# Nanobody variants against a STAS/SEC14 domain-containing protein

The binder covered a patch formed by the target's N-terminal strand and a neighbouring helix, where hydrophobic side chains lay among polar and charged ones. The target was a STAS/SEC14 domain-containing protein from a Gemmatimonadaceae bacterium, and the binder was a nanobody (VHH). All structures and effects on binding were computed predictions, not measurements.

Target sequence: MAVEIEIRDDVLCVTLTGTITKVDMLRIGNTVSSIEGSMALAPPRISDFSASQRMEVGFEEMMALAEHRRRSNLANPVRSAMVVSNPLQRGMARMFQTLNDHPLVTIQIFDDREKALAWLREPRAE

Starting nanobody: QVQLVESGGGLVQAGGSLRLSCAASGNISSMYVIGWYRQTPGSQRELVATILIIRGSTAGNTNYVDSVKGRFTISGDNAKNTVYLQMSSLKPEDTAVYYCNLFLIRTRRGGENDYWGQGTQVTVSS

Numbering runs sequentially along each chain rather than following an antibody scheme. Mutations were always in the binder. Each variant was built on and compared with the reference, meaning the best design up to that point.

## 1. Ser29 in CDR1

Proline in place of Ser29 was predicted to impair binding, and the starting design remained the reference. Neither residue touched the target consistently, but binder Met31 lost its contact with target Ile7, and binder Leu47 with target Asn30. Proline restricts the backbone and may have reshaped the loop.

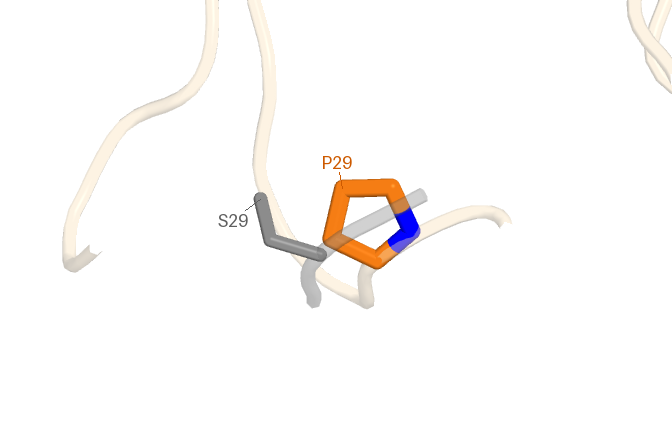
Proline in place of Ser29, with no target residue near enough to draw; close-ups show old side chains in gray, new ones in orange and target residues in blue. Here and below, any dashes link polar atoms that lie close in one sampled model; the text counts only contacts that most of the models share.

## 2. Phe103 and Arg106 in CDR3

With tyrosine in place of Phe103 and lysine in place of Arg106, predicted affinity decreased. Tyrosine hydrogen-bonded to the backbone of target Val3 and Ile5 but gave up phenylalanine's packing against Val3. Lysine only grazed the strand, lacking Arg106's backbone hydrogen bond to target Ile5. Weaker strand pairing may have outweighed the new bonds, and neither mutation was kept.

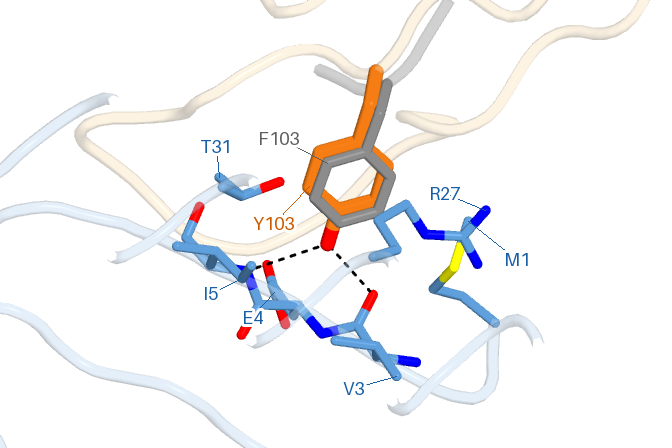
Tyrosine in place of Phe103, beside target Val3, Ile5 and Arg27.

## 3. Leu52 in CDR2 and Ile105 in CDR3

Valine in place of both Leu52 and Ile105 was predicted to destabilize the complex, so the reference stood. Val52 still met target Ser34 and added Ser38. Ile105 had lain against target Ile5, Thr31 and Ile35, whereas Val105 touched Glu6, Ile7 and Ile35. Binder Arg106 and Asn113 lost their hydrogen bonds to the strand, suggesting that the shorter side chains let CDR3 slip.

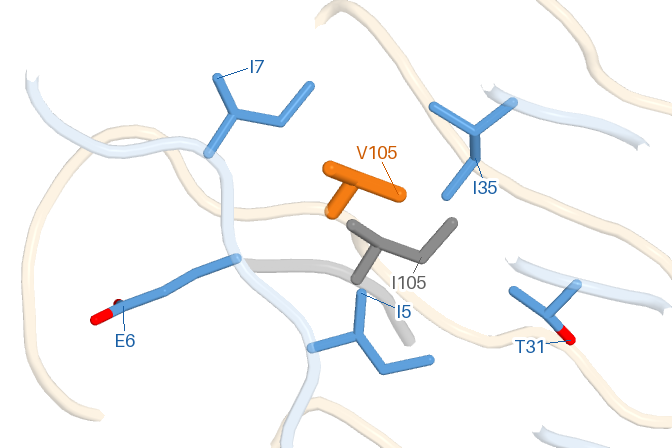
Valine in place of Ile105, among target Ile5, Glu6, Ile7, Thr31 and Ile35.

## 4. Thr58 in CDR2 and Phe103 in CDR3

Proline in place of Thr58, together with leucine in place of Phe103, was predicted to improve binding. This variant became the reference. Position 58 stayed clear of the target, and leucine retained only Ile5 of phenylalanine's target partners, while binder Asn61 and Asn63 rearranged their hydrogen bonds along the helix. An easier fit at 103 or a stiffer CDR2 might have helped, but the contacts did not settle it.

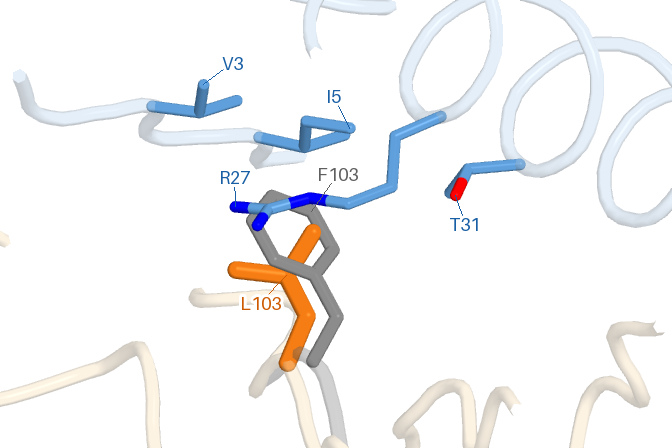
Leucine in place of Phe103, near target Val3, Ile5, Arg27 and Thr31.

## 5. Ala59 in CDR2, Leu103 and Asn113 in CDR3

This variant carried phenylalanine in place of both Ala59 and Leu103, and lysine in place of Asn113. Predicted affinity fell sharply, the binder could not be placed reliably, and the mutations were dropped. In the reference, Ala59 had brushed target Ser38, Leu103 had met Ile5, and Asn113 had hydrogen-bonded to the backbone of Val3. The starting design had accommodated Phe103, so that residue alone was an unlikely explanation.

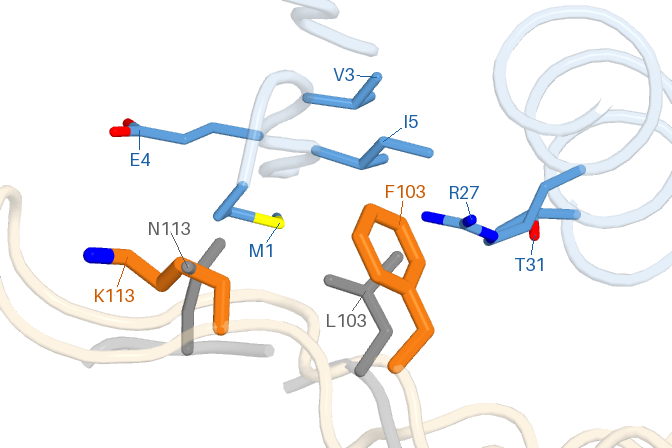
Phenylalanine in place of Leu103 and lysine in place of Asn113, near target Met1, Val3, Ile5 and Arg27.

## 6. Ile105 and Arg106 in CDR3

Phenylalanine in place of Ile105 and tyrosine in place of Arg106 were predicted to destabilize the complex severely and were not retained. No dependable binding geometry emerged. Ile105 had nestled against target Ile5 and Ile35, while Arg106 had paired its backbone with target Ile5 and Ile7. Adjacent aromatic rings may have been too bulky for that close approach.

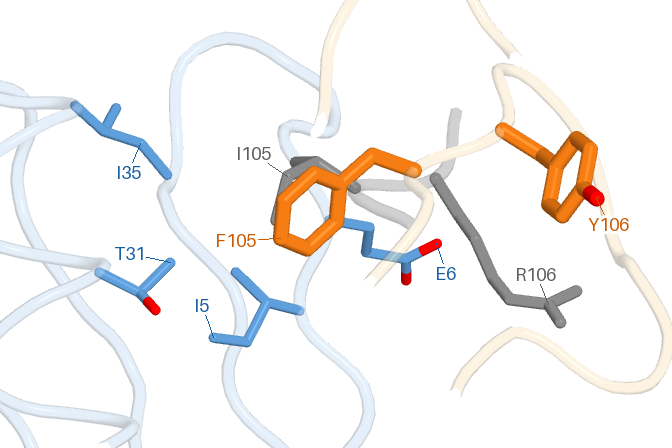
Phenylalanine in place of Ile105 and tyrosine in place of Arg106, overlaid on the reference pose by target Ile5, Glu6, Thr31 and Ile35.

## 7. Arg109 in CDR3

Proline in place of Arg109 left predicted affinity essentially unchanged, and the reference stayed. Arginine had skimmed target Glu6 and Arg8, whereas proline rested against Arg8. Binder Tyr37 gained a hydrogen bond to target Arg27, and binder Ile105 reached target Ile7, but these additions brought no clear benefit.

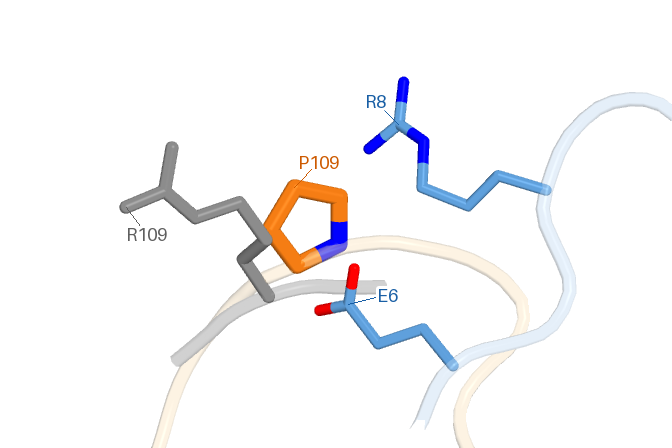
Proline in place of Arg109, beside target Glu6 and Arg8.

## 8. Ser57 in CDR2, Leu104 and Arg109 in CDR3

Arginine in place of Ser57, valine in place of Leu104 and proline in place of Arg109 were together predicted to stabilize the complex. All were carried into the new reference. Position 57 remained off the target, 104 still grazed target Ile5, and 109 lay loosely by target Glu6 and Arg8. The contacts gained elsewhere had also appeared with proline alone, so they did not explain the improvement. Valine's preference for extended backbones may have suited CDR3.

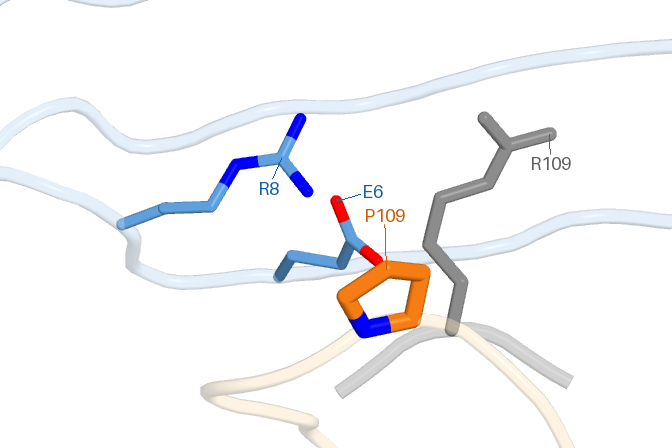
Proline in place of Arg109 in the combined variant, with target Glu6 and Arg8.

## 9. Met31 in CDR1 and Pro109 in CDR3

Predicted affinity decreased steeply with phenylalanine in place of Met31 and lysine in place of Pro109, and both were discarded. The ring kept methionine's contact with target Ile7 and added Ile35, while lysine remained as peripheral as proline. However, binder Asn61 and Asn63 lost hydrogen bonds to target Ser34 and Asn30, respectively. The larger ring may have shifted the binder along the helix.

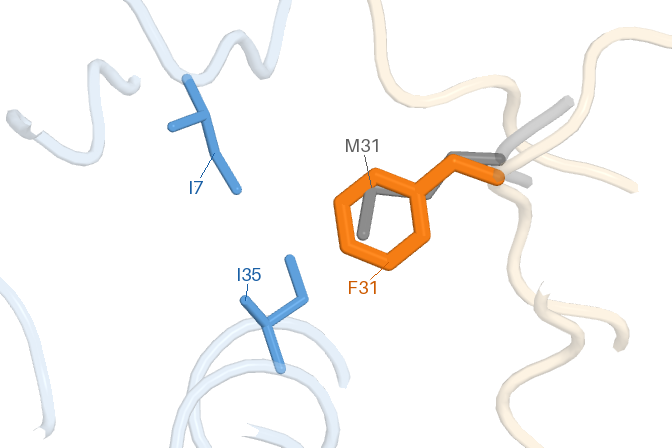
Phenylalanine in place of Met31, against target Ile7 and Ile35.

## 10. Leu103 and Ile105 in CDR3

Phenylalanine in place of both Leu103 and Ile105 was predicted to impair binding greatly, leaving the reference as it was. The binder's position became uncertain. Leu103 had contacted target Val3 and Ile5, and Ile105 had contacted Ile5, Ile7 and Ile35. Both variants containing Phe105 fared this way, hinting at limited room between strand and helix, although that mutation was never tested alone.

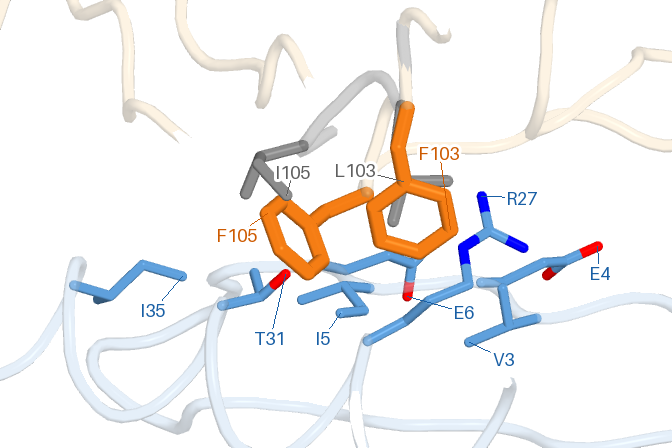
Phenylalanine in place of Leu103 and Ile105, overlaid on the reference pose near target Val3, Ile5, Arg27, Thr31 and Ile35.

## 11. Val33 in CDR1

Aspartate in place of Val33 was predicted to improve binding and gave the next reference. Valine had simply leaned on target Thr31. Aspartate kept that contact, hydrogen-bonded to Thr31, and engaged target Arg27 through a salt bridge and a backbone hydrogen bond. Binder Asp114 lost its own salt bridge to Arg27, but binder Asn101 and Leu103 gained contacts with it. The new carboxylate apparently drew the arginine into a better-connected position.

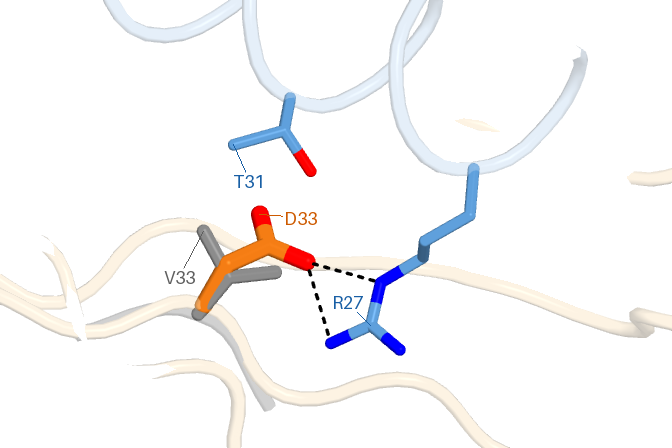
Aspartate in place of Val33, next to target Arg27 and Thr31.

## 12. Leu103 in CDR3

Asparagine in place of Leu103 caused a large decrease in predicted affinity and was not adopted. The modelled complex had no trustworthy arrangement. Leucine had lain against target Met1, Ile5 and Arg27, and a polar amide of similar size was probably a poor match for this largely nonpolar contact.

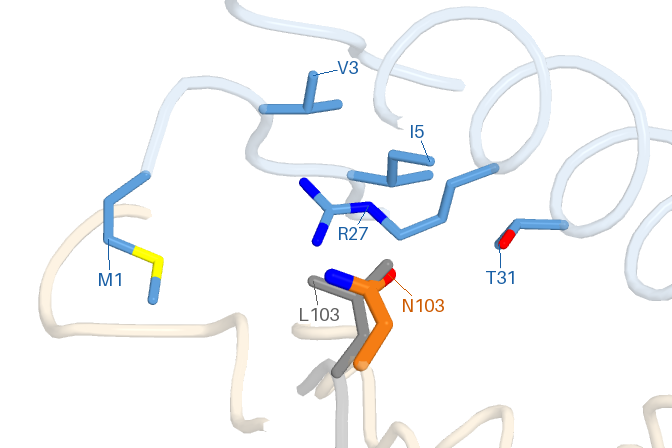
Asparagine in place of Leu103, near target Met1, Val3, Ile5 and Arg27.

## 13. Ile34 in CDR1, Pro109 and Asp114 in CDR3

Tryptophan in place of Ile34, arginine in place of Pro109 and tyrosine in place of Asp114 were predicted to destabilize the complex markedly. None was kept. Position 34 still only brushed target Arg27. Tyr114 touched target Met1 and Val3 but lacked aspartate's hydrogen bond to the Met1 backbone. Arg109 bonded to target Glu6 but approached the positive charges of target Arg8 and Arg113. Since earlier references had tolerated Arg109, the loosened hold of binder Asn101 and Leu103 on target Arg27 may have mattered more.

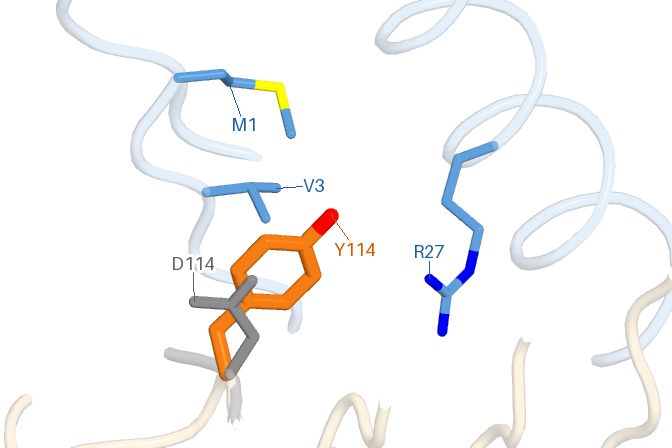
Tyrosine in place of Asp114, by target Met1, Val3 and Arg27.

## 14. Met31 and Ile34 in CDR1, Arg108 in CDR3

Proline in place of Met31, serine in place of Ile34 and glutamine in place of Arg108 were predicted to impair binding severely, and the reference held. Position 31 lost target Ile7, position 34 lost its light touch on target Arg27, and position 108 still skimmed target Glu6. Binder Asp33 also lost its salt bridge and backbone hydrogen bond to Arg27, suggesting that the surrounding mutations had distorted CDR1.

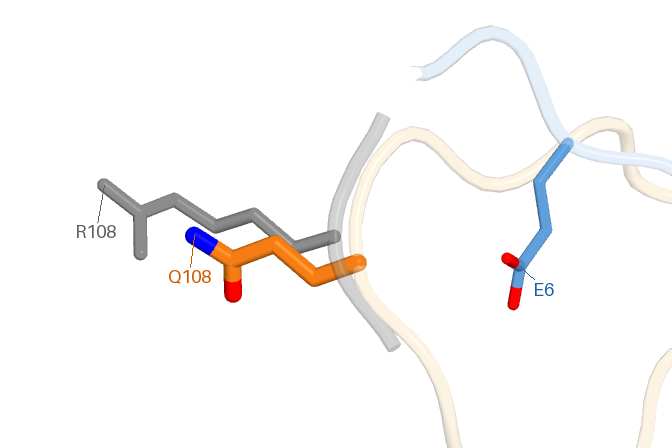
Glutamine in place of Arg108, near target Glu6.

## 15. Asn101 in CDR3

With arginine in place of Asn101, predicted affinity dropped sharply, so asparagine was retained. No reliable complex was modelled. Asn101 had hydrogen-bonded to target Arg27 through both backbone and side chain. A long, positive replacement would probably have crowded and repelled that arginine.

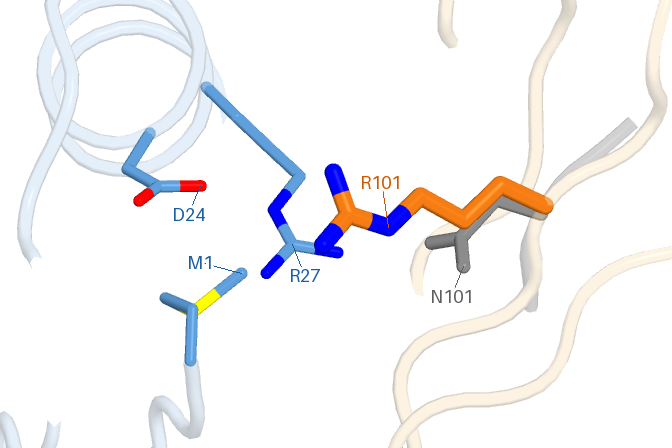
Arginine in place of Asn101, near target Met1, Asp24 and Arg27.

## 16. Asp33 in CDR1 and Arg108 in CDR3

Valine in place of Asp33, with threonine in place of Arg108, was predicted to destabilize the complex and was set aside. Position 108 stayed marginal beside target Glu6. Valine still touched target Thr31 but lost aspartate's polar bonds to it and to Arg27, and the returning salt bridge from binder Asp114 to Arg27 apparently did not compensate. This largely reversed the contact changes of variant 11.

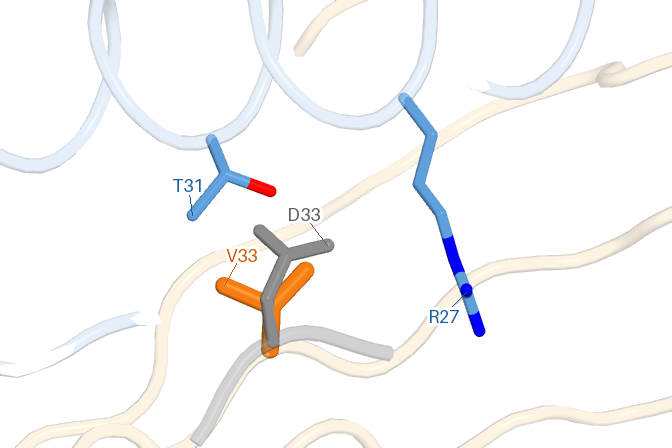
Valine in place of Asp33, beside target Arg27 and Thr31.

## The best design and the target's preferences

Variant 11 was the best overall, with a confidently modelled interface and much higher predicted affinity than the starting design. Its changes were Asp33, Arg57, Pro58, Leu103, Val104 and Pro109.

Final nanobody: QVQLVESGGGLVQAGGSLRLSCAASGNISSMYDIGWYRQTPGSQRELVATILIIRGRPAGNTNYVDSVKGRFTISGDNAKNTVYLQMSSLKPEDTAVYYCNLLVIRTRPGGENDYWGQGTQVTVSS

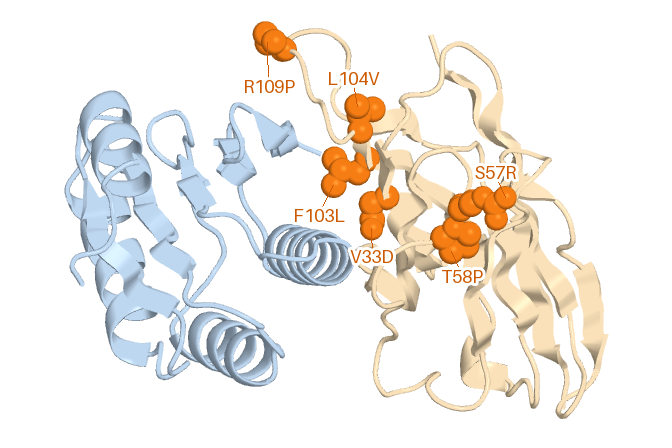
The final complex, with the target in pale blue, the binder in pale orange and side chains that differ from the start as orange spheres.

Around target Arg27, the predictions favored an acidic side chain at binder position 33 and a small hydrogen-bonding one at 101, supported by binder Tyr37. Along the hydrophobic surface of target Ile5, Ile7 and Ile35, they favored binder Leu103, Ile105 and Met31. The best design also paired the backbone of binder Arg106 with the target strand, bonded binder Asn113 and Asp114 to the start of that chain, and held target Ser34 with binder Asn61 and Asn63.

The clearest things to avoid were arginine at binder position 101, asparagine at 103 and proline at 29. Variants with aromatic residues at 31 or 105, or valine at 105, also lost predicted affinity, though always alongside other mutations. Overall, the predictions favored snug aliphatic packing, intact strand pairing and a negative charge facing target Arg27.